# An antibody Fv against a Bacillota PIN-domain protein

The surface in question was an exposed strand with neighbouring helices and loops, on a predicted nucleic acid-binding PIN-domain protein from Bacillota. Every structure and binding effect here was computed, not measured.

Target: MTKVLVNSTPIIGLSMIGKLSLLTDLFDDVLVPEAVFYEIIHDHTSKSHGKQELLEFIDKGTFQLYRVENSPMVQKLYGKLHEGELEVIVGAKELNVPYVIIDEKAARTLSKTFMLTPIGTLGILLLAKKKGKIEALKPILDELKECNFHVSKSLHYKVLHQAGELR

Starting Fv: VH: EVQLVESGGGLVQPGGSLRLSCAASGFDGPIKNMHWVRQAPGKGLEWVASIQVDLSSTSYADSVKGRFTISADTSKNTAYLQMNSLRAEDTAVYYCARSLDLIRPDGDNIVVLKYWGQGTLVTVSS VL: DIQMTQSPSSLSASVGDRVTITCRASQSIGNDLAWYQQKPGKAPKLLIYSAYRLASGVPSRFSGSRSGTDFTLTISSLQPEDFATYYCQQDEGLGRATFGQGTKVEIK

Co-folded model of the target and the binder:
Amino acid sequence: MTKVLVNSTPIIGLSMIGKLSLLTDLFDDVLVPEAVFYEIIHDHTSKSHGKQELLEFIDKGTFQLYRVENSPMVQKLYGKLHEGELEVIVGAKELNVPYVIIDEKAARTLSKTFMLTPIGTLGILLLAKKKGKIEALKPILDELKECNFHVSKSLHYKVLHQAGELR
Amino acid sequence: EVQLVESGGGLVQPGGSLRLSCAASGFDGPIKNMHWVRQAPGKGLEWVASIQVDLSSTSYADSVKGRFTISADTSKNTAYLQMNSLRAEDTAVYYCARSLDLIRPDGDNIVVLKYWGQGTLVTVSS
Amino acid sequence: DIQMTQSPSSLSASVGDRVTITCRASQSIGNDLAWYQQKPGKAPKLLIYSAYRLASGVPSRFSGSRSGTDFTLTISSLQPEDFATYYCQQDEGLGRATFGQGTKVEIK
């Protein structure tokens, strides 16, 4: 039984390309911390694509919300990272789970300090290919870039190399 | 679309029995939790009973304990409230409600009643 | 046994007024408090959960706050559709809940 906590950027990114359900293909339970949910649902930008799909997944029970109980730990770390990122890390420790889905570099570094394994949006796509849930990564990566999800040239190369799709 | 639809209300004599149903649709997978909340005419909301299927847990308000039984049939996505030994003070509109799935580390669901049925009237009168 | 004392039981206000409603818990409940709006003949509607967090689709003129065991629902500028009865609700664990007595907000 595999559980995972997920941050806002991976939710938005996967939703942009209609692949949010990949998380339930890869993990038994997908948990969204309260702060992450609140951030996405109350995002004031015109690009609220992940908002509607996340609402639907929570409403249907596809994803669950998670209450972080170690509020002193979250407060102690406040100011170093965004609240949602902290709740993902603290929640993973509370649940004693090894993986967190986080894209932001400082949050990924802190995750490793807590002996967690951070997986980014592109890492999810790689894992999905390795598990046979998608056939090819490149078309999906191109779709992400068309939706203005930032992917550096070095990351683009590295991910396609690991997927065996480099030309 | 998430929907909850109650049925089974009506007129019943004191000491009688009635079974309420709450049909759930639009959710992924089976019912995880369900709550019954009642409202006597002109009065406030009163929590009655809850079931948390994953925890194999049922809870009851003191006013109904021993008389009411909450259950769920996950194959039909339907929850039930069996009401026995009914009294005049049980007269109310009965709502079924489902909590937003907001869980604690131990798996207990924090009660946040986002989804409500339309209510069904139970009248206990001679 | 946690008791919720909601006040006032009713109030009269005009459109545009700032309205506050309070709930007091008899003991500490953390942030495990929700606020609901109910109009006559309708089921309650979730407004606020976790003391502070606005439910999806609820207007931003609604807000929640906490000071110790005192919880406040605020409507910053009352609108015609806000005339209703408001309830707080606490969570006692294992699906148990307790509602406040309700506050009826009426047009002045």

Numbering runs sequentially along each chain. H: and L: mark the binder's heavy and light chains, and unprefixed residues belong to the target. Each candidate was built from the best design so far, the parent.

## Around Asp59 and Lys60

We begin with H:phenylalanine 27 to glycine and H:tyrosine 115 to phenylalanine. The former, in CDR-H1, had packed against Lys60; the latter, in CDR-H3, had touched and hydrogen-bonded to Asp59. In predicted binding, this was a large step backward, with no dependable pose. Losing either the ring or the hydroxyl could have been responsible.

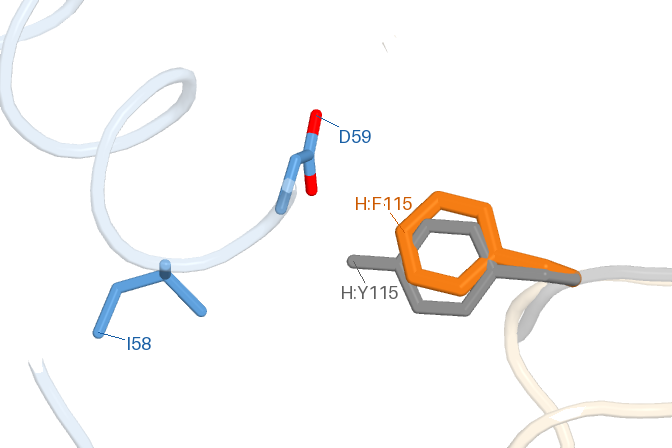
H:tyrosine 115 to phenylalanine near Ile58 and Asp59, on the parent's pose, with old side chain gray, new orange and target blue. Each close-up shows one of several predicted models, with close polar atoms joined by dashes; some don't hold up in repeat predictions, and the text doesn't count them.

Next came H:aspartate 28 to glutamate and L:leucine 54 to asparagine. The aspartate had hydrogen-bonded to Thr62 and Lys60's backbone, while the leucine had rested against His42. Applied to the parent, the pair disfavored modelled binding. The glutamate kept those contacts; the asparagine retained a backbone bond to His42 but lost the packing, a plausible cost of removing a hydrophobic side chain.

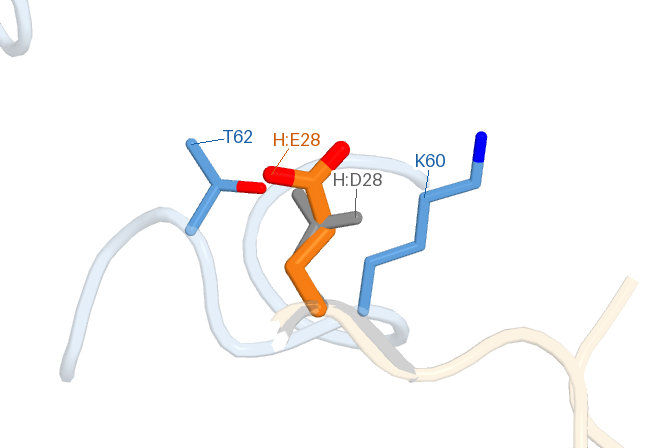
H:aspartate 28 to glutamate, with Lys60 and Thr62.

Another candidate combined H:tyrosine 115 to phenylalanine, at Asp59, with L:tyrosine 49 to phenylalanine, at a framework position that had only grazed Glu34 and Phe37. The predicted hold loosened greatly, and the pose became uncertain. The shared substitution cast suspicion on losing H:Tyr115's hydroxyl, though it was never tested alone.

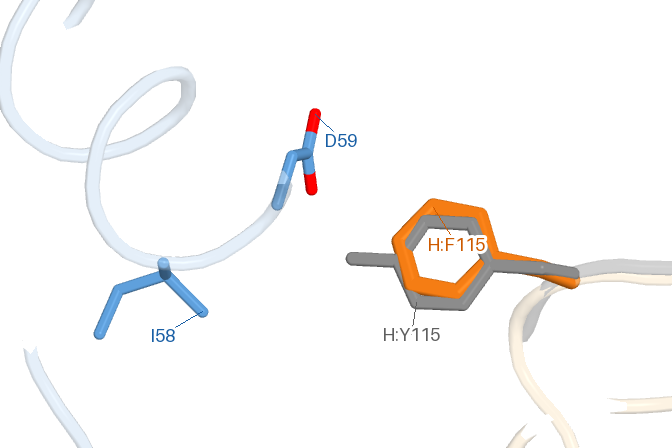
H:tyrosine 115 to phenylalanine beside Ile58 and Asp59, on the parent's pose.

## CDR-H3 and its surroundings

H:aspartate 28 to phenylalanine, at Lys60 and Thr62, accompanied H:leucine 102 to tryptophan, where the leucine had nestled among Glu34, Leu65, Tyr66 and Arg67. Computed binding fell far behind the parent's, without a reliable pose. Phenylalanine could offer Thr62 no side-chain hydrogen bond, and tryptophan may have been too bulky.

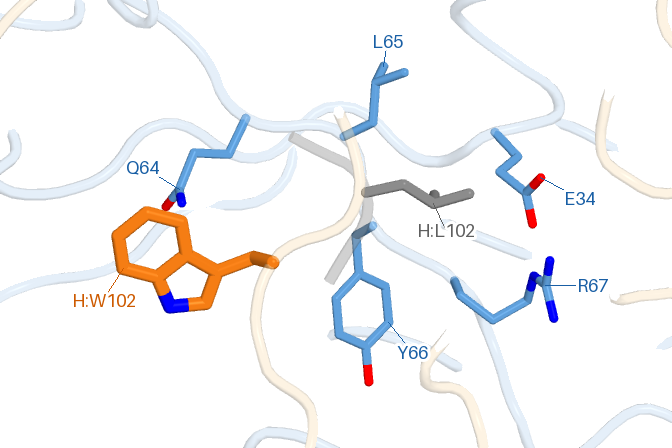
H:leucine 102 to tryptophan among Glu34, Leu65, Tyr66 and Arg67, on the parent's pose.

H:lysine 114 to glutamate and H:tyrosine 115 to arginine changed two partners of Asp59, the lysine having formed a salt bridge. Together they strongly disfavored predicted binding, leaving the placement unresolved. Glutamate would probably repel Asp59, and arginine evidently did not compensate.

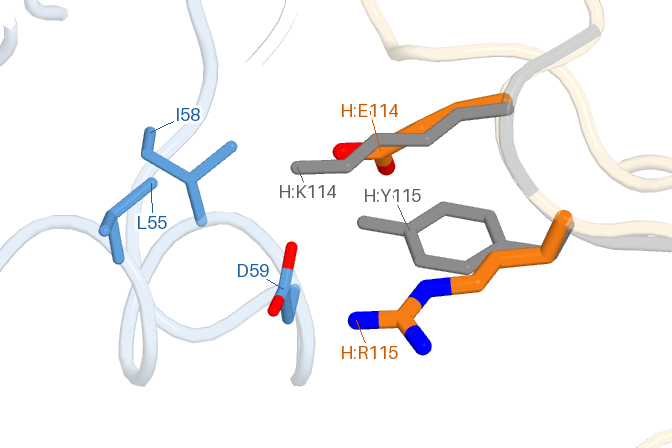
H:lysine 114 to glutamate and H:tyrosine 115 to arginine near Leu55, Ile58 and Asp59, on the parent's pose.

H:tyrosine 115 to arginine was then paired with H:proline 105 to methionine. The tyrosine had met Asp59, and the proline Tyr66, Glu69 and Glu94. The modelled grip weakened sharply, with no trustworthy pose. Methionine may have relaxed a loop that proline stiffened, but losing the tyrosine might have sufficed.

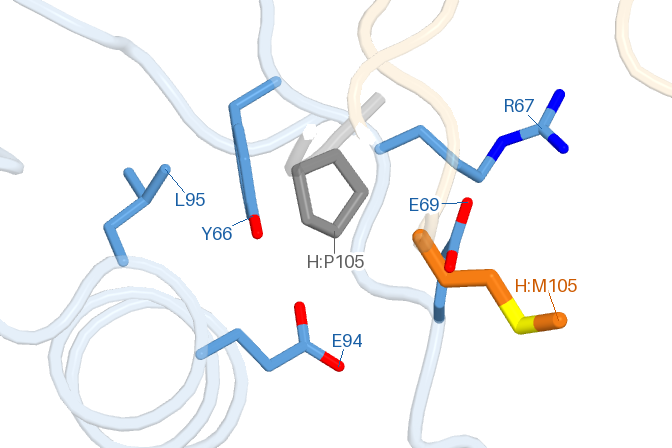
H:proline 105 to methionine near Tyr66, Glu69 and Glu94, on the parent's pose.

## The heavy-chain loops along the strand

H:glycine 29 to lysine and H:aspartate 108 to glutamate replaced residues without lasting target contacts. In predicted binding, the pair improved on the parent and was carried forward. The lysine packed against Gly61, while the glutamate stayed uninvolved. Added packing, and positive charge near the target's Asp28 and Asp29, may have helped, although neither substitution was isolated.

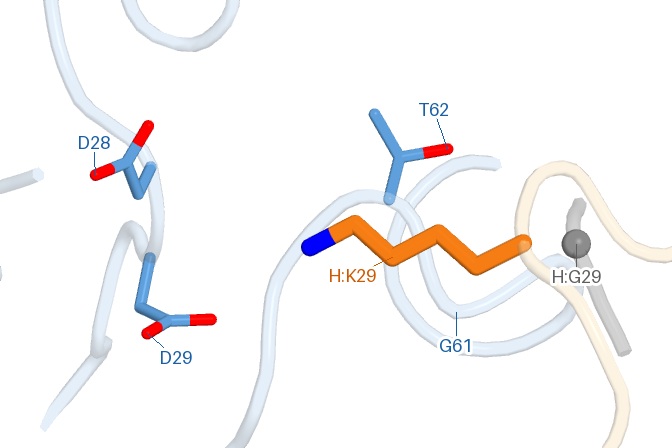
H:glycine 29 to lysine, with target Asp28, Asp29, Gly61 and Thr62.

Then came H:serine 56 to glycine, at a CDR-H2 position lacking steady contact, and H:leucine 102 to tyrosine, amid Glu34 and Leu65 through Arg67. The combination was roughly binding-neutral in the model, so the parent stayed. The tyrosine hydrogen-bonded to Glu34 and Arg67 but packed only against Glu34 and Leu65. Elsewhere, H:Lys32 gained a salt bridge to Asp29, while the bonds from H:Asp28 to Lys60 and H:Tyr115 to Asp59 disappeared. Gains and losses apparently cancelled.

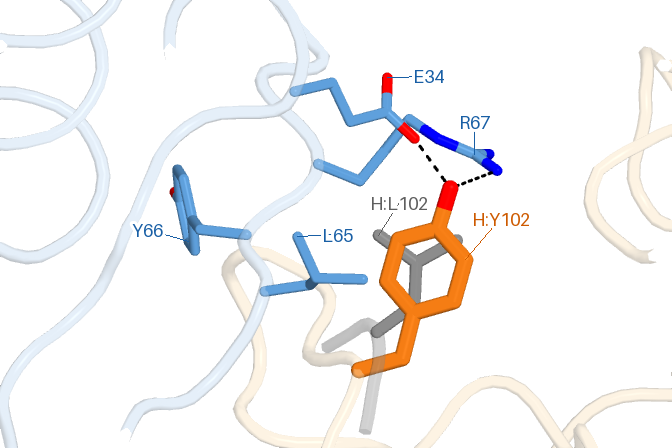
H:leucine 102 to tyrosine, with Glu34, Leu65, Tyr66 and Arg67.

H:isoleucine 103 to phenylalanine came with H:arginine 104 to tyrosine. The isoleucine's backbone had bonded to Leu65 and Arg67, and the arginine had paired with Glu69. The expected hold slackened greatly, and no convincing pose emerged. Tyrosine forfeited the charge pairing, and losing isoleucine's strand-favoring branched shape may have disturbed the backbone bonds.

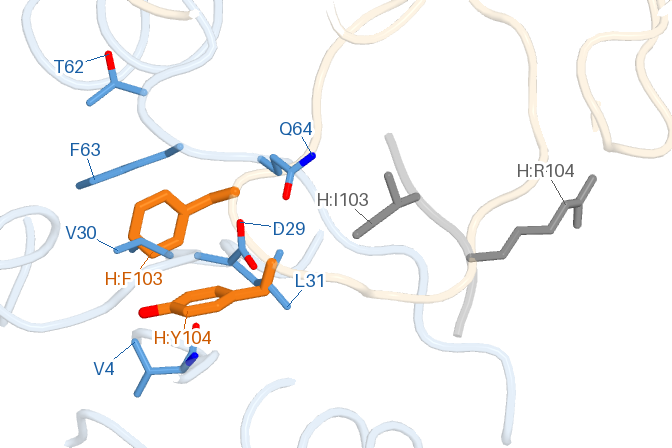
H:isoleucine 103 to phenylalanine and H:arginine 104 to tyrosine, with Leu31, Phe63 and Gln64, on the parent's pose.

H:phenylalanine 27 to glutamine altered the contact with Lys60, and H:isoleucine 103 to aspartate the residue paired with the strand. For predicted binding this was a major setback, with the pose undetermined. Both exchanged hydrophobic side chains for polar ones, and aspartate generally suits strands poorly.

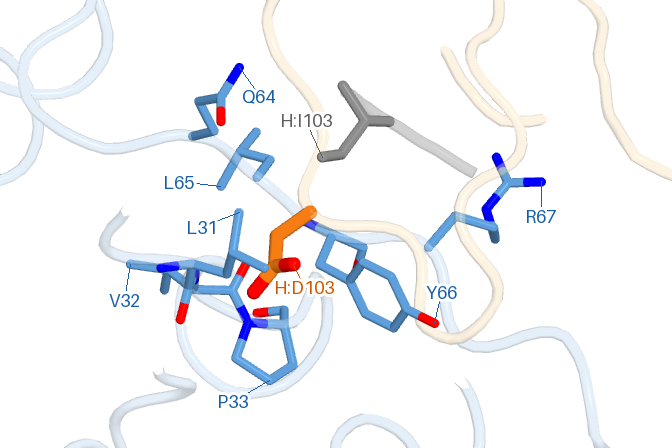
H:isoleucine 103 to aspartate near Leu65, Tyr66 and Arg67, on the parent's pose.

H:phenylalanine 27 to alanine and H:aspartate 28 to tyrosine changed both neighbours packed against Lys60, the aspartate also bonding to Thr62. They heavily disfavored computed binding and yielded no dependable pose. Perhaps the first position needed a ring and the second a short polar group.

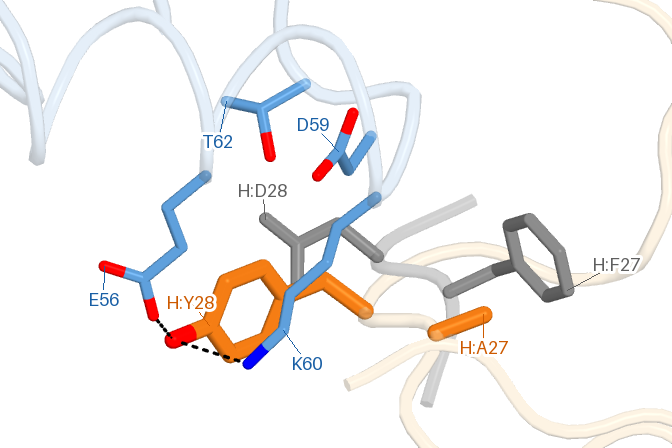
H:phenylalanine 27 to alanine and H:aspartate 28 to tyrosine, with Asp59, Lys60 and Thr62.

H:phenylalanine 27 to tyrosine, at Lys60, joined H:leucine 102 to phenylalanine, amid Glu34 and Leu65 through Arg67. The predicted hold tightened, and this candidate became the parent. The tyrosine touched Asp59 as well as Lys60, the phenylalanine kept all the leucine's partners, and H:Arg98 gained a bond to Asp59's backbone. Either ring may have improved the fit.

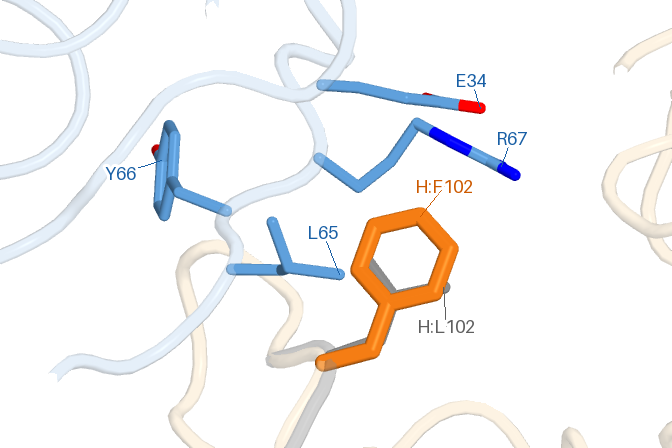
H:leucine 102 to phenylalanine, with Glu34, Leu65, Tyr66 and Arg67.

## The acidic flanks and CDR-H3

H:arginine 104 to tyrosine was combined with L:arginine 53 to tyrosine. The heavy-chain arginine had paired with Glu69, despite nearby Arg67; the CDR-L2 arginine had paired with Glu34 and Glu83 and leaned on Tyr38. Modelled binding took a long step backward, without a reliable pose. Neutral rings probably could not replace those salt bridges.

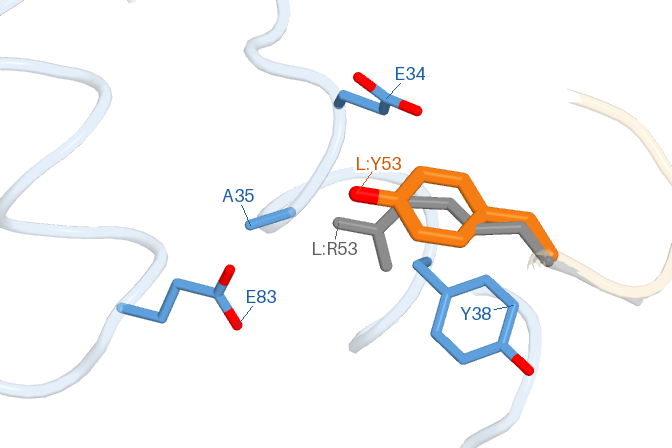
L:arginine 53 to tyrosine near Glu34, Tyr38 and Glu83, on the parent's pose.

H:serine 99 to alanine and H:aspartate 106 to asparagine changed CDR-H3 residues with no persistent target contact. The pair favored predicted binding and was kept. Neither new residue engaged the target steadily, so contacts did not explain the gain.

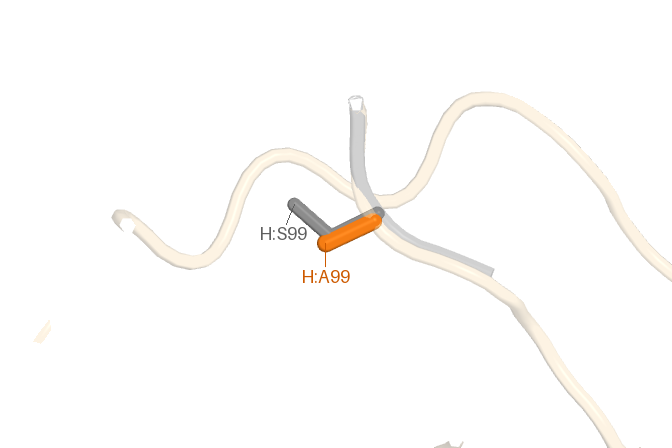
H:serine 99 to alanine, with no target residue close enough to be drawn.

## The whole interface

That candidate was the best overall, with a confidently modelled interface and far better predicted binding than the start. It carried H:Tyr27, H:Lys29, H:Ala99, H:Phe102, H:Asn106 and H:Glu108.

Final Fv: VH: EVQLVESGGGLVQPGGSLRLSCAASGYDKPIKNMHWVRQAPGKGLEWVASIQVDLSSTSYADSVKGRFTISADTSKNTAYLQMNSLRAEDTAVYYCARALDFIRPNGENIVVLKYWGQGTLVTVSS VL: DIQMTQSPSSLSASVGDRVTITCRASQSIGNDLAWYQQKPGKAPKLLIYSAYRLASGVPSRFSGSRSGTDFTLTISSLQPEDFATYYCQQDEGLGRATFGQGTKVEIK

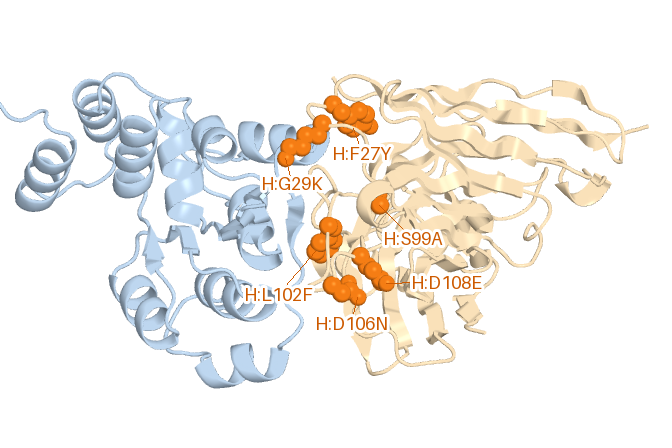
The final complex, target pale blue and binder pale orange, with changed side chains as orange spheres.

What did this target want? Substitutions always came in pairs, so individual preferences remained inferences. The predictions favored backbone pairing with Leu65 and Arg67 through H:Asp101 and H:Ile103, with phenylalanine packed at H:102 and proline at H:105. Around Asp59, Lys60 and Thr62, they favored an aromatic ring at H:27, aspartate at H:28, lysine at H:114 and tyrosine at H:115. They also favored arginines at H:104 and L:53 facing glutamates, and leucine at L:54 against His42.

The changes to avoid, by the same predictions, were removing those positive charges, replacing H:Tyr115 or H:Ile103, losing the ring at H:27, and putting one at H:28.